# Designing a minibinder against alpha-soluble NSF attachment protein

The target is alpha-soluble NSF attachment protein from fabids.

Target sequence: MADQLARAEDFEKKAEKKLSGWGLFGSKFEDAADLFDKAANSFKLAKSWDKAGSTYVKLANCHLKLESKHEASQAYVDAAHCYKKTNISGMYVSSYRYLM

Starting binder sequence: SPLSPEEKIVLILIDLFDYVDEHKDDKDVDEIFKDVEEIAKKLAKEAGLDEEAKEILEEIIKVYKYIYKNQ

Predicted starting complex, target first:
Amino acid sequence: MADQLARAEDFEKKAEKKLSGWGLFGSKFEDAADLFDKAANSFKLAKSWDKAGSTYVKLANCHLKLESKHEASQAYVDAAHCYKKTNISGMYVSSYRYLM
Amino acid sequence: SPLSPEEKIVLILIDLFDYVDEHKDDKDVDEIFKDVEEIAKKLAKEAGLDEEAKEILEEIIKVYKYIYKNQ
Repeated sequence: MADQLARAEDFEKKAEKKLSGWGLFGSKFEDAADLFDKAANSFKLAKSWDKAGSTYVKLANCHLKLESKHEASQAYVDAAHCYKKTNISGMYVSSYRYLM
Repeated sequence: SPLSPEEKIVLILIDLFDYVDEHKDDKDVDEIFKDVEEIAKKLAKEAGLDEEAKEILEEIIKVYKYIYKNQ
């Protein structure tokens, strides 16, 4: 559990560094996507569902930059599954959304 | 309340998951996902998604249907 959380945070940090650094457009999004995928899977193994969900959203955005719509869609599905496990969905109940 | 387009998409997906779970035993896949597409269009309009976000949501639903059929 703790090993997976530390591993996940390291992958996430490396992914963010790739996105903020100098490099070829496709190469940095490909590298970041690989690292975000590993981070999200490690967050899931640590049962850190909120962080896994947010990391899958970051993965989806990388795939959109790469014009990889299918992979982006898969990542969004994975993000929503993770958020559903955190009971965060109870705070964002759909009827709540209608009141906005 | 500035929810990002990404946050809106995730919240819409959670509602769609609940619909699918609610009807998996009383509707077939094509009927369920016809309903999902209609619900998603309504929720996207109410959330104020721009055209790019609507296109992303439509693609997500196609992928979701594929995953559902092949589980």

All structures here are computed, and every verdict on binding comes from a prediction of the interface, not from measurement.

## Contacts along the binder's three helices

The first trial changes binder valine 63 to arginine, and the modelled interface improves. In helix 3, Val63 rests against target His70 and Ser73. Arginine keeps Ser73 and reaches target Gln74, with which it forms a hydrogen bond. Its long, polar-tipped side chain probably suits this polar patch, and the variant becomes the incumbent, the best design so far.

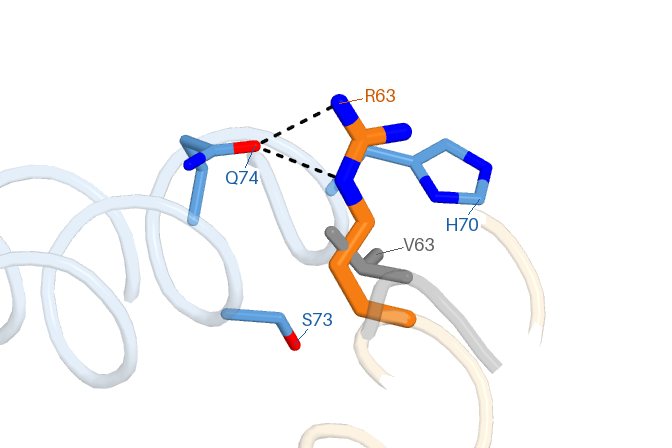
Binder valine 63 to arginine beside target His70, Ser73 and Gln74, with the old side chain gray, the new one orange and target residues blue. Dashes in these pictures mark polar contacts in a single prediction; the text counts only contacts that most of the models share.

Changing binder valine 10 to alanine has a strongly negative predicted effect. From helix 1, Val10 fits against target Tyr76, Ala80 and Tyr83, whereas the alanine variant cannot be placed reliably on the target. The lost methyl groups probably fill a hydrophobic hollow that helps seat the helix.

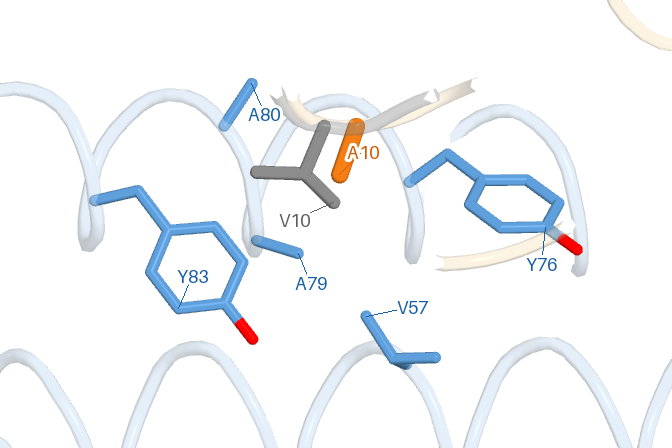
Binder valine 10 to alanine, with target Val57, Tyr76, Ala79, Ala80 and Tyr83.

With binder isoleucine 39 to valine, in helix 2, the modelled interface deteriorates. Ile39 touches target Met100, but the shorter valine has no consistent partner, and binder Leu11 also loses target Tyr92. The missing carbon seems to cost hydrophobic reach, so the incumbent keeps isoleucine.

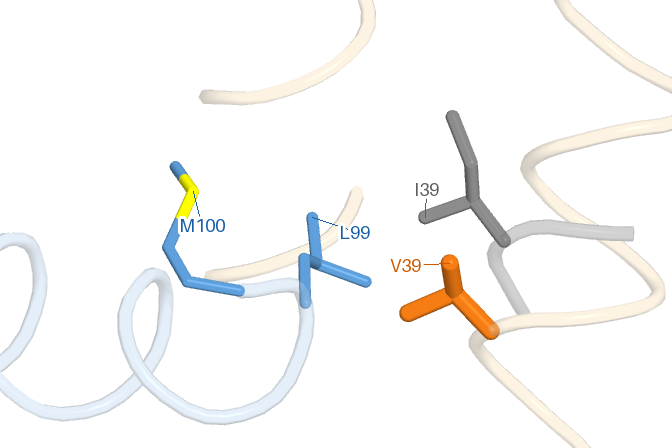
Binder isoleucine 39 to valine, with target Leu99 and Met100.

## The start of helix 1 and other binder positions

The next trial combines binder glutamate 6 to arginine, leucine 11 to isoleucine, glutamate 46 to alanine and isoleucine 60 to threonine. The predicted effect is about neutral. Arg6 gives up target Val57 but hydrogen-bonds to Tyr76, while Ile11 loses Tyr92. Thr60 leaves target Tyr76 and hydrogen-bonds to Ser73, and position 46 only grazes Leu99 either way. Polar gains may offset hydrophobic losses, and none of these substitutions is retained.

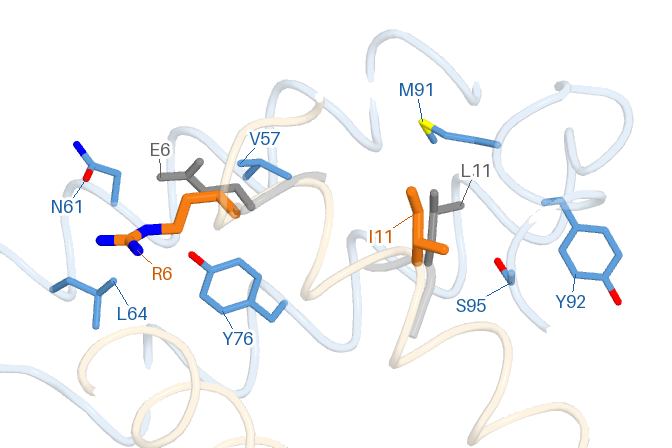
Binder glutamate 6 to arginine and leucine 11 to isoleucine, with target residues including Val57, Tyr76 and Tyr92.

Binder glutamate 6 to valine, made alone, has a negative predicted effect. Both side chains lie against target Val57 and Tyr76, so the contacts do not explain the result. Glu6 stays.

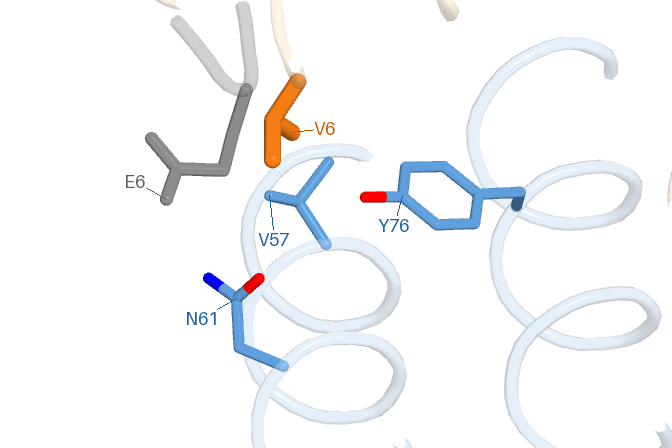
Binder glutamate 6 to valine, with target Val57, Asn61 and Tyr76.

When binder leucine 11 to phenylalanine, aspartate 21 to lysine and leucine 43 to tyrosine are made together, the modelled interface deteriorates. Phe11 keeps target Tyr92 and adds Ser89, while position 43 moves from Tyr96 to Met100. Lys21 forfeits the salt bridge that aspartate makes with target Lys84. Placing like charges together is a plausible cause, though it is not tested alone, and the set is dropped.

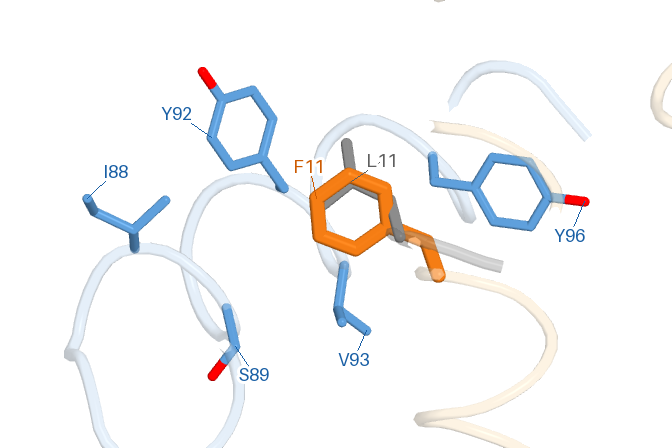
Binder leucine 11 to phenylalanine, with target Ile88, Ser89, Tyr92, Val93 and Tyr96.

For binder arginine 63 to glutamine, the predicted effect is strongly negative. Arginine touches target Ser73 and hydrogen-bonds to Gln74; with glutamine, no dependable binding arrangement emerges. Polarity alone appears insufficient here. Yet the original valine also lacks arginine's length and charge, so their loss cannot fully explain the size of the decline.

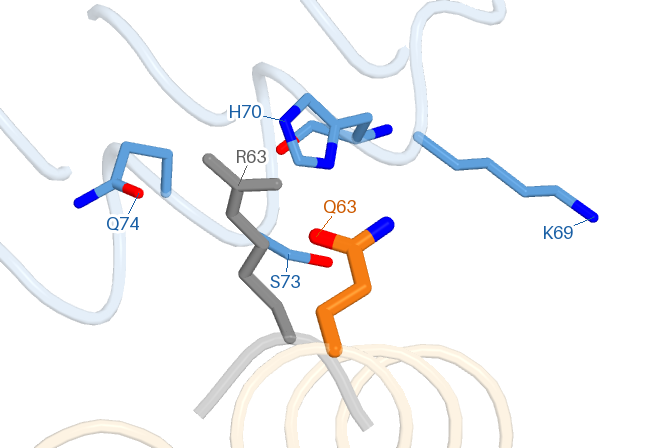
Binder arginine 63 to glutamine, with target Lys69, His70, Ser73 and Gln74.

Binder glutamate 6 to glutamine leaves the modelled interface essentially as good as before. Gln6 keeps target Val57 and Tyr76, and binder Arg63 gains a hydrogen bond to His70 without evident benefit. The negative charge at position 6 appears dispensable, but the incumbent stands.

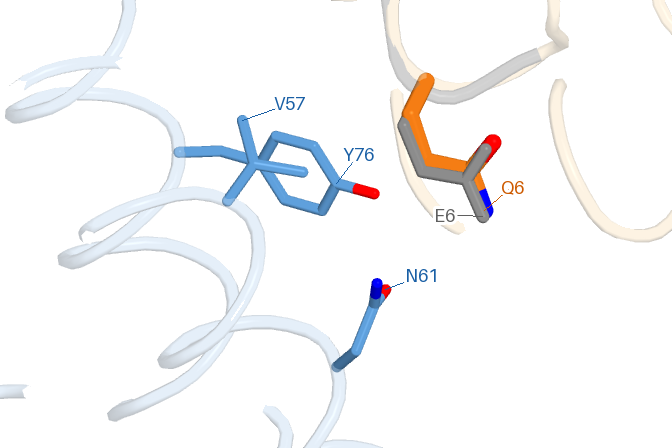
Binder glutamate 6 to glutamine, with target Val57, Asn61 and Tyr76.

## The face of helix 1 and its neighbours

The ninth trial introduces binder glutamate 6 to proline, glutamate 7 to aspartate, isoleucine 14 to valine and isoleucine 67 to glutamate. The modelled interface improves. The binder shifts, taking position 6 from target Val57 and Tyr76 to Tyr83 and Tyr92, while Asp7 picks up Val57. Val14 adds target Lys84 and Ser89 to the Ala80 contact of isoleucine, and Glu67 loses Val77.

Elsewhere, binder Asp15 gains a hydrogen bond to target Ser94 and binder Tyr19 meets Tyr96, although binder Ile60 leaves Tyr76 and Arg63 leaves Ser73. Proline is often tolerated in a helix's first turn, and the reseating may account for the gain, but no single substitution can be credited. All four enter the incumbent.

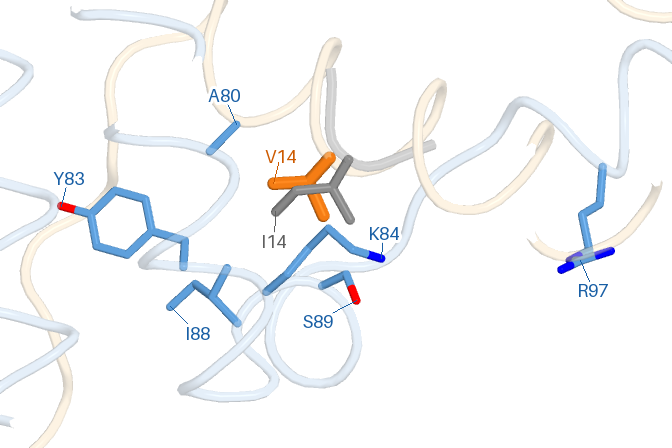
Binder isoleucine 14 to valine, with target residues including Ala80, Lys84 and Ser89.

Binder aspartate 15 to methionine, phenylalanine 17 to leucine and isoleucine 39 to leucine together have a negative predicted effect. Met15 keeps target Tyr96 but loses the hydrogen bond to Ser94. Leu17 holds Ala80 and Lys84 without reaching Val77 and His81, and Leu39 loses Tyr96 and Met100. The binder moves, drawing its Val10 away from target Ala79 and Ala80. New contacts with target Tyr96 apparently fail to compensate, and the set is discarded.

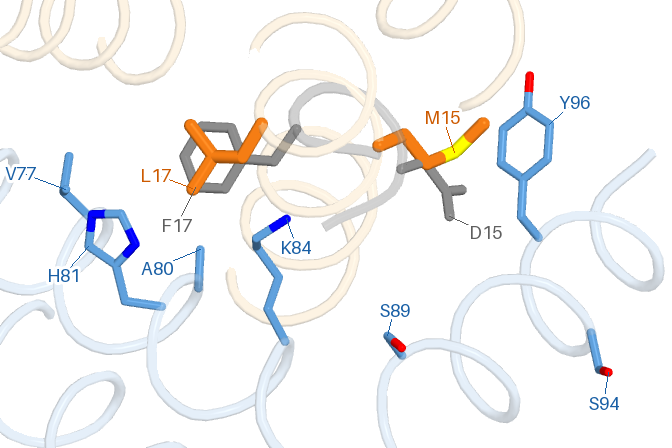
Binder phenylalanine 17 to leucine and aspartate 15 to methionine, with target residues including Val77, His81, Ser94 and Tyr96.

Under binder valine 10 to alanine, tyrosine 19 to phenylalanine and isoleucine 39 to leucine, the modelled interface deteriorates sharply. Ala10 keeps target Tyr83 but loses Tyr76, Ala79 and Ala80, while positions 19 and 39 both release Tyr96 and Met100. Binder Asp15 trades target Ser94 and Tyr96 for a salt bridge with Arg97. Given its earlier result alone, Ala10 probably contributes to the decline.

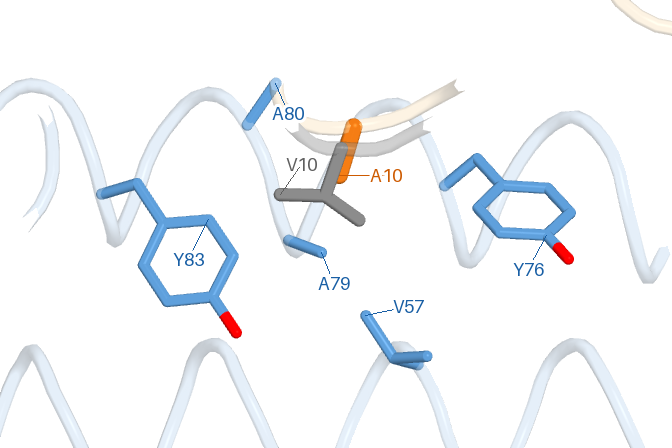
Binder valine 10 to alanine, with target Val57, Tyr76, Ala79, Ala80 and Tyr83.

Another trial joins binder aspartate 7 to phenylalanine, phenylalanine 17 to leucine and isoleucine 60 to histidine, with a strongly negative predicted effect. In the incumbent, Asp7 touches target Val57, Phe17 covers Val77, Ala80, His81 and Lys84, and Ile60 meets Ser73 and Val77. The variant has no trustworthy placement. The new rings may crowd the interface, but the cause cannot be isolated.

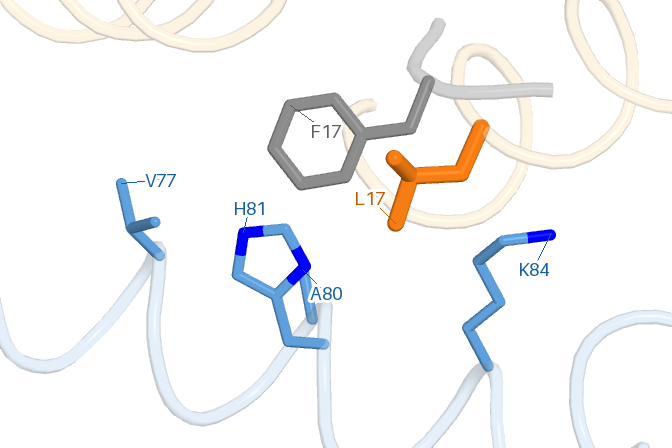
Binder phenylalanine 17 to leucine, with target Val77, Ala80, His81 and Lys84.

The modelled interface deteriorates greatly with binder valine 10 to glutamate, valine 14 to threonine and lysine 42 to leucine. Previously Val10 lies among target Tyr76, Ala79, Ala80 and Tyr83, Val14 against Ala80, Lys84 and Ser89, and Lys42 beside Leu99. Afterwards the binder's position is too uncertain to assign contacts. Burying a carboxylate and a hydroxyl on a largely nonpolar surface is a likely cost, and the incumbent is unchanged.

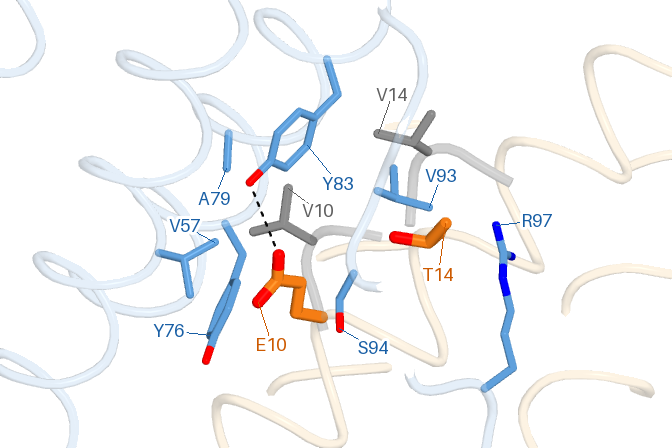
Binder valine 10 to glutamate and valine 14 to threonine, with target residues including Tyr76, Ala79 and Tyr83.

## The N-terminal loop and helices 1 and 3

Binder leucine 3 to methionine, leucine 13 to alanine and tyrosine 64 to phenylalanine are then combined, and the predicted effect is positive. In the loop, Leu3 only brushes target Met91 and Tyr92, whereas Met3 lies against Tyr96. Ala13 surrenders target Tyr76 and scarcely reaches Ala80. Phe64 meets target His81, where tyrosine has no regular partner.

The binder shifts again: its Val10 gains target Val57, Glu59 gains Ser73 and Ile60 regains Tyr76, while Val14 leaves Lys84 and Asp15 leaves Ser94. The smaller residue at position 13 may let the helices settle differently, although the individual effects are inseparable. This variant becomes the incumbent.

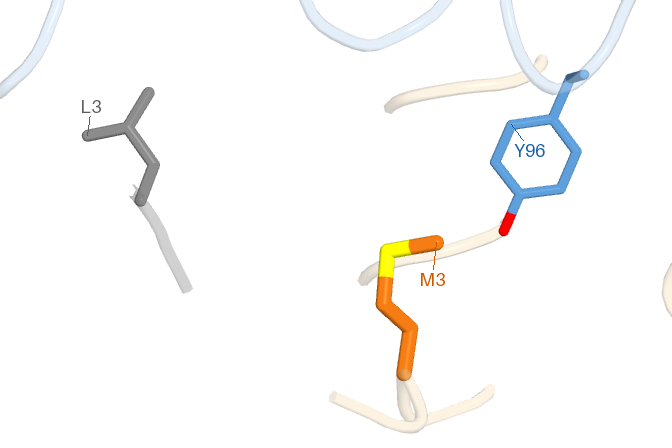
Binder leucine 3 to methionine beside target Tyr96, with the old binder superimposed on the new pose.

Binder isoleucine 56 to valine has roughly no predicted effect. The helix 3 residue keeps target Lys69 and Tyr76, loses Leu64 and gains a backbone hydrogen bond to Ser73, while binder Glu46 meets Leu99. The position seems to tolerate a smaller branched side chain, but Ile56 is kept.

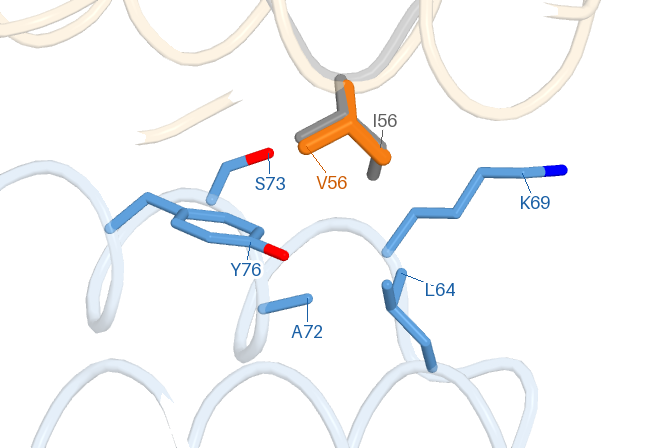
Binder isoleucine 56 to valine, with target Leu64, Lys69, Ala72, Ser73 and Tyr76.

With binder leucine 11 to isoleucine, phenylalanine 17 to valine and glutamate 52 to phenylalanine, the modelled interface holds about level. Position 11 exchanges target Val93 for Tyr96, Val17 retains only Lys84, and Phe52 adds target Glu67 to the existing Lys69 contact. Binder Phe64 gains target Val77 and binder Glu67 gains His81, perhaps covering for the missing ring, while Val10 loses Ala79 and Ala80 and Arg63 loses His70. The set is not adopted.

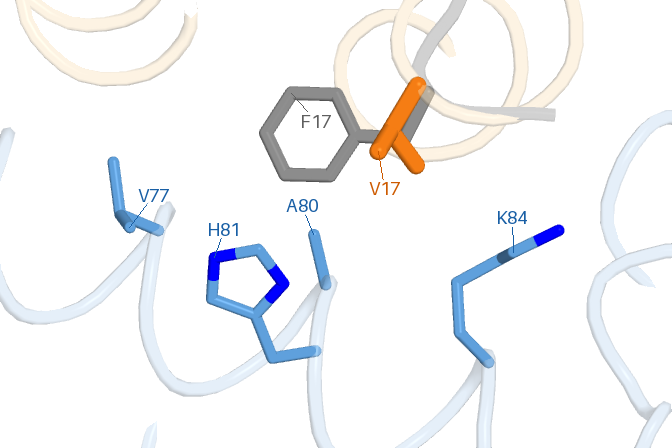
Binder phenylalanine 17 to valine, with target Val77, Ala80, His81 and Lys84.

## The interface as a whole

The best design comes from the fourteenth trial and carries Met3, Pro6, Asp7, Ala13, Val14, Arg63, Phe64 and Glu67. Its interface is modelled with confidence and is predicted to be far better than that of the starting binder.

Final binder sequence: SPMSPPDKIVLIAVDLFDYVDEHKDDKDVDEIFKDVEEIAKKLAKEAGLDEEAKEILEEIIKRFKYEYKNQ

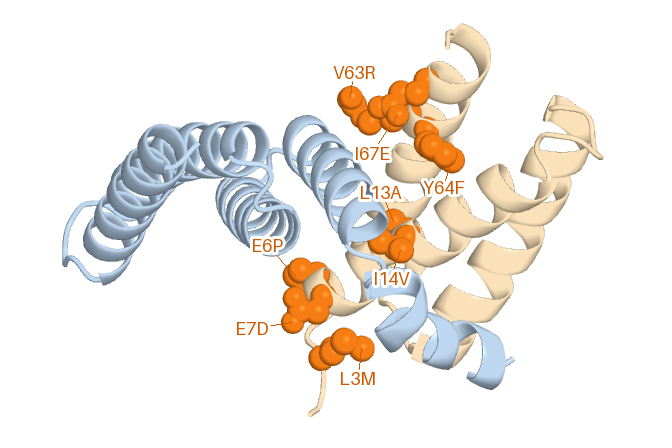
The whole final complex, with the target pale blue, the binder pale orange and side chains that differ from the start as orange spheres.

The predictions favor a hydrophobic core built from binder helices 1 and 3. Val10 supplies a compact, branched side chain against target Val57, Tyr76, Ala79, Ala80 and Tyr83. Binder Pro6, Ile9, Ile56 and Ile60 also gather around Tyr76, and Val14 covers Ala80 and Ser89. Binder Phe17 spans the stretch from target Val77 to Lys84, though its ring is dispensable in one combination. Binder Met3 on Tyr96 and Phe64 on His81 extend the surface, with support only from a combined trial.

At the polar margins, the predictions favor arginine at binder position 63, hydrogen-bonded to target Gln74. The best model also pairs binder acids with target bases: Asp15 with Arg97, Asp18 and Asp21 with Lys84, and Glu55 with Lys69.

Judged by single substitutions, the binder residues to avoid are alanine at position 10, glutamine at 63, and valine at 6 or 39. Combined trials argue less firmly against polar side chains at 10 and 14, a positive charge at 21, leucine at 17 or 39, and bulky rings at 7 and 60.